The target was a DUF3106 domain-containing protein from Myxococcota, possibly a single domain of it: MNGLMEATRQRLEHWETRLQRALTRSSPAAQARIQRELMELWDRKHALPELSEEQLRTLHTHLQREPSEWLRTPMASAA

The starting binder was a 120-residue nanobody, numbered here sequentially along its chain: QVQLQESGGGLVQPGGSLRLSCAASGSISSMNAMGWYRQTPGNQRELVATITVFGRTRYADSLKGRFTISRENAENTVYLQMNSLKPEDTAIYYCKYVRYIGIDDAYEYWGQGTQVTVSS

Here is the predicted structure of the unmutated complex.
């Protein structure tokens, strides 16, 4: 249990780092999108202790892909 | 320095509805999330729902379909529409505001809570 949460946290931090690096090299329009994605990742990281096991596994699976691929569509119950 | 003003709690019969409101004032940030948590005596505060400033929502698994969170960004106000209320929904409902400052920096602010009682 704690192992999946920690692996998920590490994957979140990996994407945060990559997005922050991309921010400095991006156009103003891309910067706005990247900032939105960063905030959404920060919200997920802050929420980790509150996630059910199913929500945590779903989030971990999403984090195998770039945030732009899975954050595009609003979801009522997504982790 | 964020102040939260909750309203809308009260007594309702099973099957009824309530709408909670929480207005945030003070040092409002552009990067924030708001939400509702609830607590019964002897238990930890548990998530009900959250919504980011960009509109992305998250709900406790057990509450899917009965509760809806929404927000009005111009008023810095979050709402919780609670339908089909059951006695087990009886709790103190707390508003939460999270201000994000950057990587790993988040400040949490909590309301004083509003009582919701579902009883005949």
């Amino acid at each position: 249990m704690n192992g999946l949460m920690e692996a998920t946290r590490q994957r979140l931090e990996h994407w945060e780092t990559r997005l922050q690096r991309a921010l400095t090299r991006s156009s103003p329009a891309a910067q706005a999108r990247i900032q939105r994605e960063l905030m959404e990742l920060w919200d997920r990281k802050h929420a980790l202790p509150e996630l059910s096991e199913e929500q945590l596994r779903t989030l971990h699976t999403h984090l195998q892909r770039e945030p732009s691929e899975w954050l595009r569509t609003p979801m009522a119950s997504a982790a | 320095q964020v102040q939260l003003q909750e309203s809308g709690g009260g007594l309702v019969q099973p099957g009824g509805s309530l709408r909670l409101s929480c207005a945030a004032s003070g040092s409002i940030s552009s990067m924030n999330a708001m939400g509702w948590y609830r607590q019964t005596p002897g238990n930890q505060r548990e998530l009900v729902a959250t919504i980011t400033v960009f509109g992305r929502t998250r709900y406790a698994d057990s509450l899917k379909g009965r509760f809806t969170i929404s927000r009005e960004n111009a008023e810095n106000t979050v709402y919780l529409q609670m339908n089909s209320l059951k006695p087990e929904d009886t709790a103190i409902y707390y508003c939460k505001y999270v201000r994000y400052i950057g990587i790993d920096d988040a400040y949490e602010y909590w309301g004083q809570g509003t009582q919701v009682t579902v009883s005949s």

The site was mostly helical. It centred on the target's stretch from Q35 to Q55, where the hydrophobic M39 and W42 sat among charged residues, and also took in E13 and E16. Each step edited the best design so far, called the template. All structures and outcomes here were computed, and none was tested experimentally.

The first step combined M31->G, A33->V and R56->S. The binder's M31, in CDR1, lay against the target's Q35 and M39, and A33 brushed M39 and D43. R56, in CDR2, formed a salt bridge with E40 and hydrogen bonds to the L71 and T73 backbone, close to the positive R44. Given these edits, the binder was predicted to bind worse. It could not be placed reliably, and no single edit could be blamed.

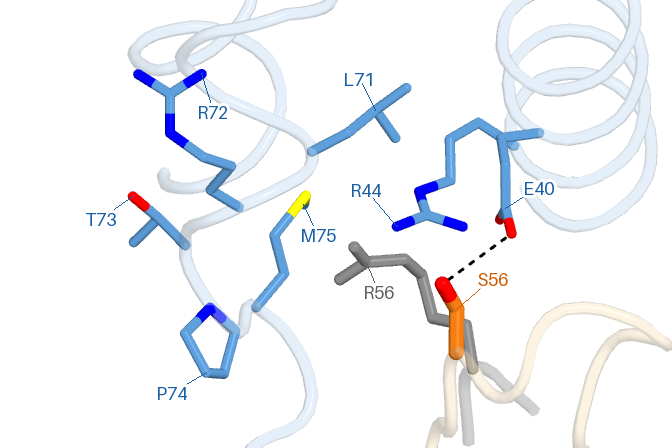
R56->S near the target's E40, R44 and L71, with the old side chain in gray, the new one in orange and target residues in blue. These views use one predicted model apiece and draw its polar contacts as dashes; the discussion ignores those that don't recur across predictions.

Next came G102->Y, at a CDR3 glycine that grazed the target's W42. Against the template, this variant was predicted to bind far more weakly. Its position on the target became uncertain, perhaps because the loop had no room for a large ring there.

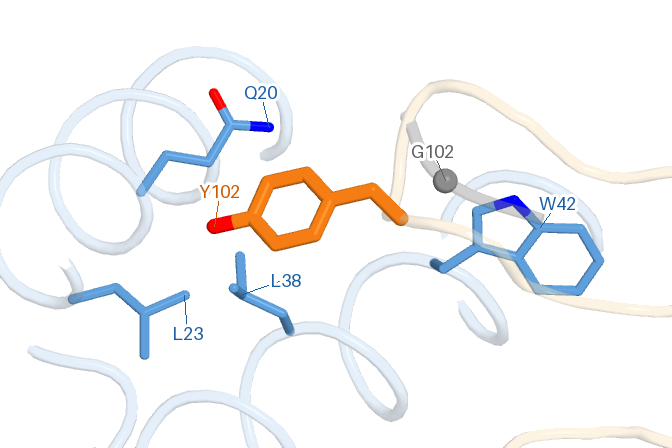
G102->Y with the target's Q20, L23, L38 and W42.

I103->M changed the neighbouring CDR3 residue, which rested on the target's E16 and Q20. The edit reinforced the predicted interaction, and the variant became the template. Methionine kept only the E16 contact, and the binder's R56 lost its salt bridge, so the contacts did not explain the gain.

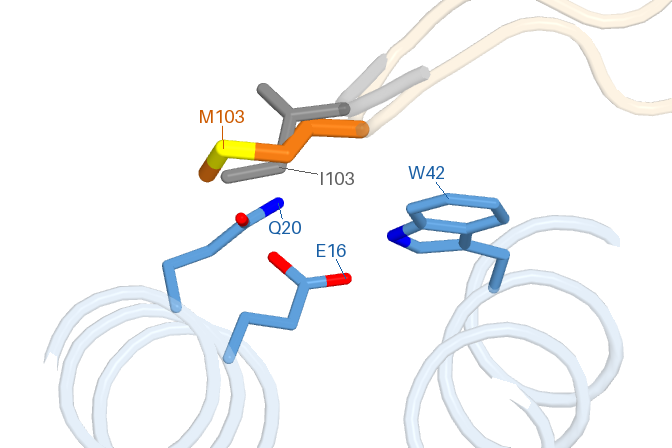
I103->M beside the target's E16, Q20 and W42.

The following step made A33->V, R99->E and D104->S. A33 sat at the edge of the target's M39 and D43, R99 had no lasting contact, and D104, in CDR3, formed a salt bridge with K45. With these edits, the binder was expected to bind worse. V33 pressed against D43, E99 remained out of contact, and S104 hardly reached K45. The binder's R56 regained its salt bridge, but T52 lost E40 and D43. Crowding by valine or the looser hold on K45 may have contributed.

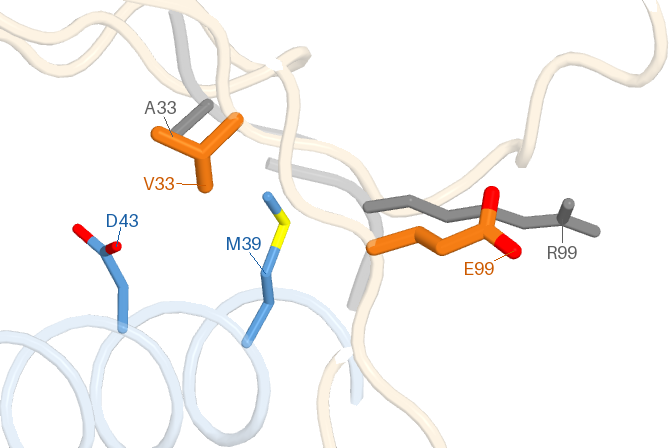
A33->V and R99->E, with the target's M39 and D43.

N32->D, R56->Y and Y100->M came together. N32 skimmed the target's M39, and R56 lay along E40 and L71. Y100, in CDR3, nestled among M39, W42, D43 and H46 and hydrogen-bonded to D43. Beside the template, the variant was predicted to be a far weaker binder. No dependable pose emerged. Losing the well-connected tyrosine was a plausible cause, though an added negative charge near an acidic surface could also have mattered.

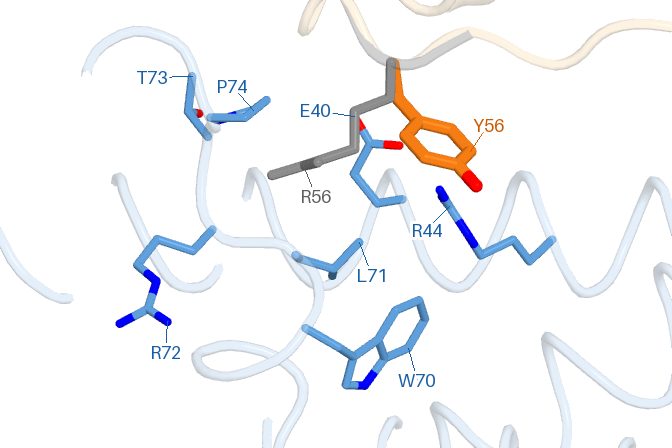
R56->Y overlaid on the earlier design's pose, near the target's E40, R44 and L71.

D104->N swapped the aspartate paired with the target's K45 for its neutral counterpart. This strengthened the modelled interaction and was carried forward. Asparagine hydrogen-bonded to K45, and the binder's A106 settled against H46. The aspartate had been close to the target's E13 in the starting design, so an amide probably suited this spot by holding the lysine without bringing a negative charge.

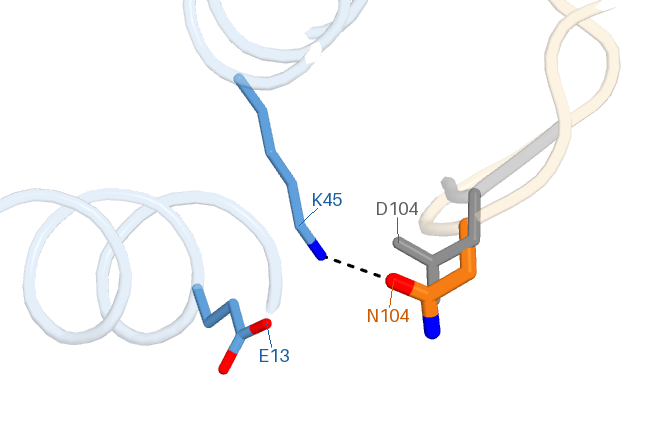
D104->N with the target's E13 and K45.

Then came T52->R, R58->P and K96->R. In CDR2, T52 fitted against the target's M39, E40 and D43 and hydrogen-bonded to E40, while R58 leaned on L51. Both R58 and K96 formed salt bridges with E50. So edited, the binder was predicted to bind far worse, and it had no trustworthy placement. Arginine may have been too large for the threonine's place, and proline both removed a charge and could have distorted the backbone, but these effects were not separated.

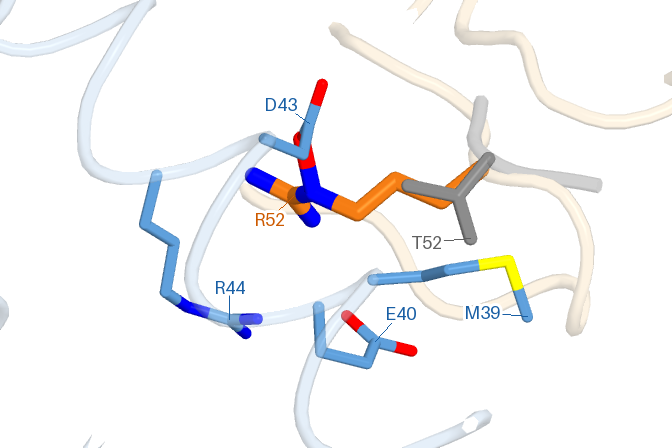
T52->R among the target's M39, E40, D43 and R44.

Another step brought M31->F, T52->S and R56->Y. M31 touched the target's Q35 and M39, T52 met M39, E40 and D43, and R56 lay along E40 and L71. Variant and template were predicted to bind about equally, so the template stayed. F31 additionally reached W42, S52 kept the E40 hydrogen bond with less packing, and Y56 touched E40, L71 and P74 and bonded to the R72 backbone. The binder's K96 lost its salt bridge. Gains and losses may have cancelled.

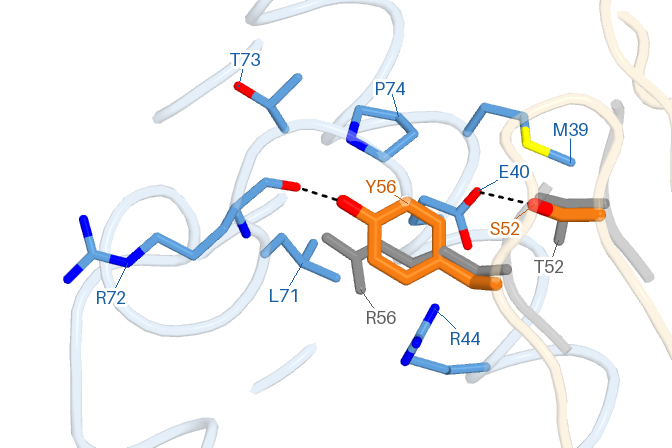
R56->Y and T52->S near the target's M39, E40, L71 and P74.

G102->S returned to the glycine beside the target's W42. It left the predicted interaction essentially undisturbed and was not kept. Serine also only grazed W42, and the binder's A106 slipped off H46. A small side chain apparently fitted where tyrosine had not, but added nothing.

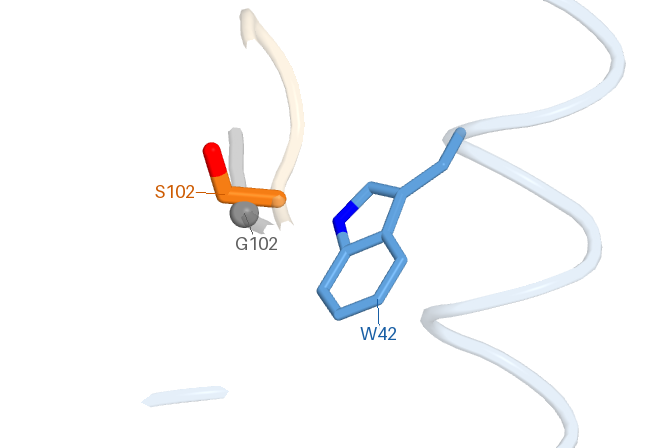
G102->S next to the target's W42.

R56->S, I101->R and M103->I were made together. R56 lay along the target's E40 and L71, near R44, while I101 brushed W42 and M103 rested on E16. With this combination, the binder was predicted to bind better, and all three edits entered the template. S56 hydrogen-bonded to E40, and R101 stayed at the fringe of W42. The restored I103 touched E16, W42 and K45, and its backbone hydrogen-bonded to E16. Relief of repulsion from R44 and a better-seated CDR3 were both possible reasons.

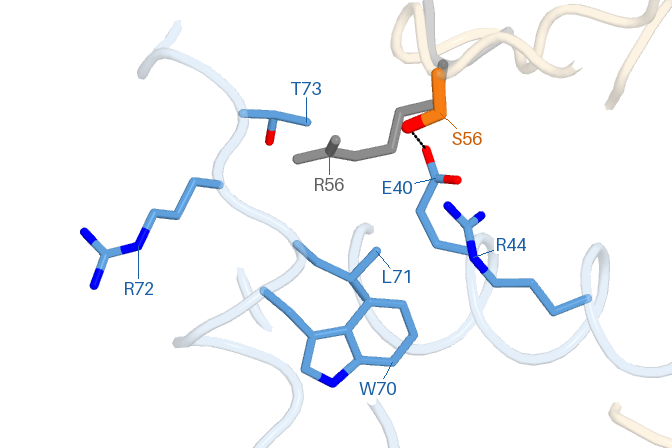
R56->S with the target's E40, R44 and L71.

R58->M replaced the arginine that paired with the target's E50 and leaned on L51. Compared with the template, the variant was expected to bind more weakly. Methionine only skimmed D43, A47 and L51. The binder's D61 lost its hydrogen bond to Q55, I103 traded K45 for Q20, and E108 came close to the likewise negative E50. The arginine's charge probably both gripped E50 and offset the binder's nearby acid.

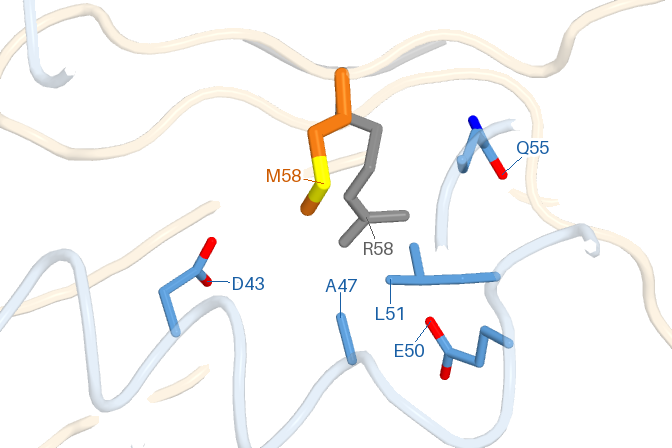
R58->M near the target's D43, A47, E50, L51 and Q55.

S56->R put arginine back in place of the serine hydrogen-bonded to the target's E40. The edit undermined the predicted interaction. Arginine touched E40 and L71 but formed no salt bridge, and it again sat near R44, probably at an electrostatic cost. This isolated edit showed that serine was favored over arginine in this template.

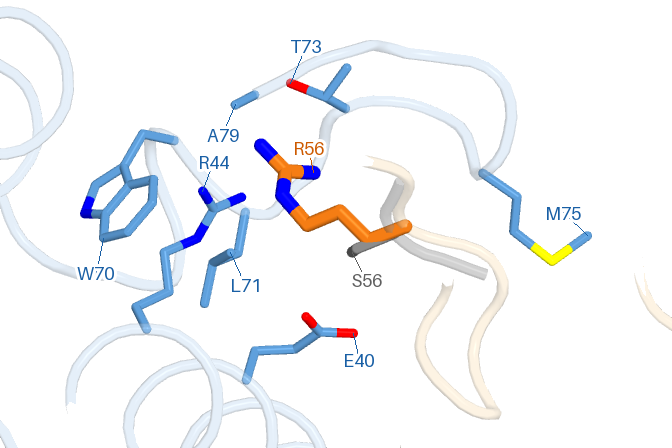
S56->R beside the target's E40, R44 and L71.

F54->Y added a hydroxyl to the CDR2 ring lying against the target's R36 and M39. With it, the binder was expected to bind much as before, and the template stood. Tyrosine also touched E40, and the binder's M31 reached W42, but the hydroxyl made no hydrogen bond. The shared ring presumably did the work.

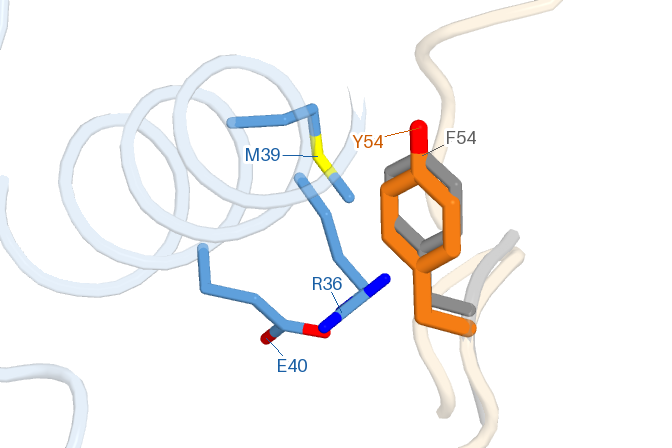
F54->Y with the target's R36, M39 and E40.

The next step combined R58->T, Y100->D and A106->K. R58 held the target's E50, Y100 sat among M39, W42, D43 and H46, and A106 touched H46. Against the template, predicted binding was far weaker, and the variant could not be positioned with confidence. Likely contributors were the loss of the E50 pairing and the exchange of a ring for an acid beside D43.

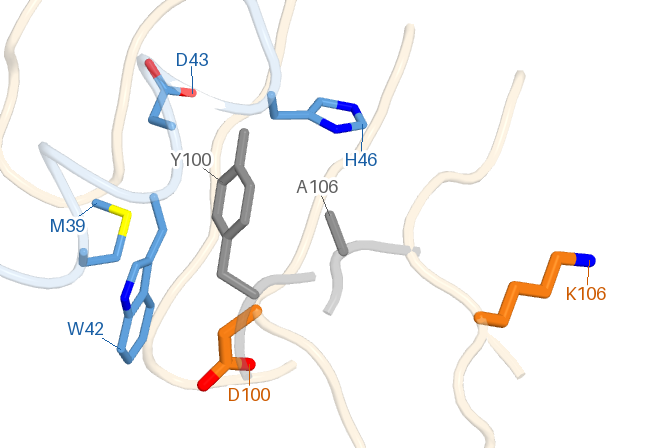
Y100->D and A106->K overlaid on the earlier design's pose, with the target's M39, W42, D43 and H46.

Y100->M, G102->W and I103->Y all fell in CDR3. Y100 occupied its patch around the target's W42 and D43, G102 grazed E16 and W42, and I103 met E16, W42 and K45. These edits severely undermined the modelled interaction, leaving no reliable pose. The result fitted both a need for tyrosine at 100 and a lack of room at 102, without distinguishing them.

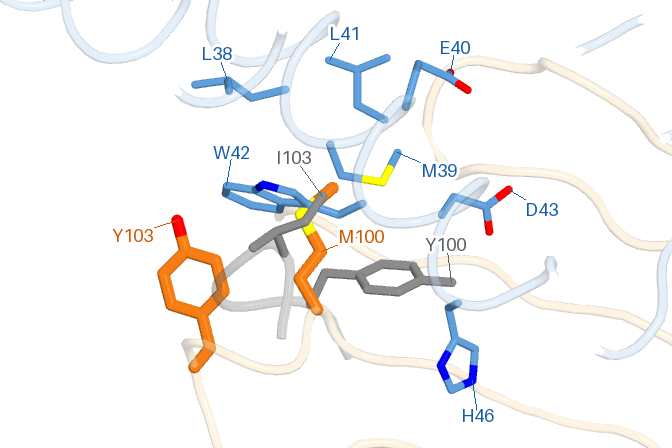
I103->Y and Y100->M overlaid on the earlier design's pose, near the target's M39, W42, D43 and H46.

V53->T, I103->T and N104->L followed. V53 brushed the target's M39, I103 lay against E16, W42 and K45, and N104 hydrogen-bonded to K45. Given these edits, the binder was predicted to bind worse. T53 was as peripheral as valine, T103 touched only E16, and L104 had no stable partner. The lost hold on W42 and K45 was the likeliest reason.

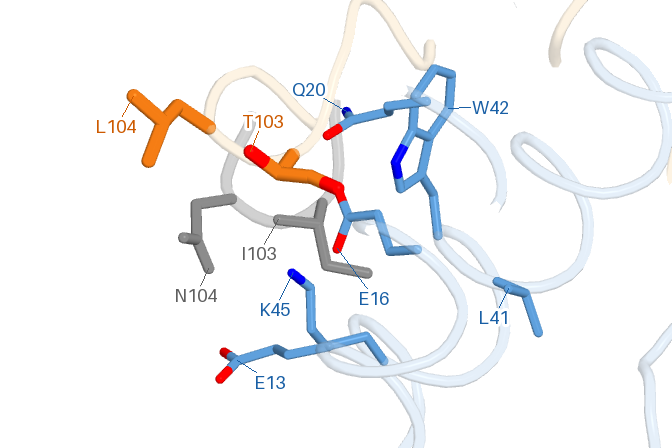
I103->T and N104->L with the target's E16, W42 and K45.

The best design overall differed from the start by R56->S, I101->R and D104->N. It had a confidently modelled interface and was predicted to bind far better than the starting nanobody: QVQLQESGGGLVQPGGSLRLSCAASGSISSMNAMGWYRQTPGNQRELVATITVFGSTRYADSLKGRFTISRENAENTVYLQMNSLKPEDTAIYYCKYVRYRGINDAYEYWGQGTQVTVSS

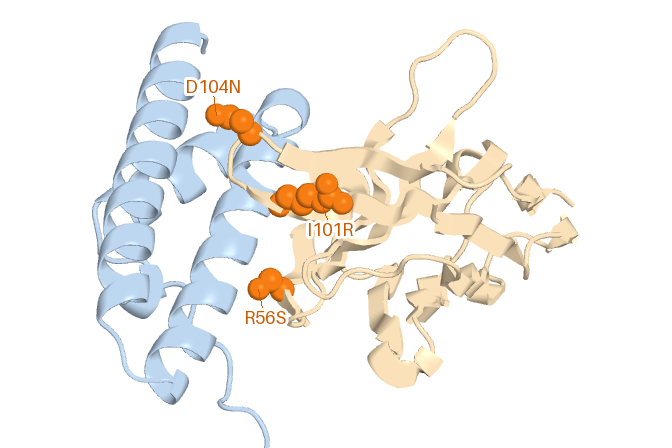
The final complex, with the target in pale blue, the binder in pale orange and side chains that differ from the start as orange spheres.

For this target, the predictions favored hydrophobic cover over M39 and W42, surrounded by well-matched polar groups. The binder's Y100 was central, although it was never changed alone. M31, an aromatic ring at 54 and a small hydroxyl-bearing residue at 52 shared the M39 surface, while isoleucine or methionine at 103 met E16. Arginine at 58 was favored for the target's E50, serine at 56 for E40, and asparagine at 104 for K45. The binder's Y37, Y59, D61 and E108 added hydrogen bonds around H46 to Q55.

The predictions argued against a bulky residue at 102, removing the charge at 58, arginine at 56 beside the target's R44, and an acid at 104. More tentatively, since the evidence came from combined edits, they also argued against enlarging A33 or giving up the tyrosine at 100.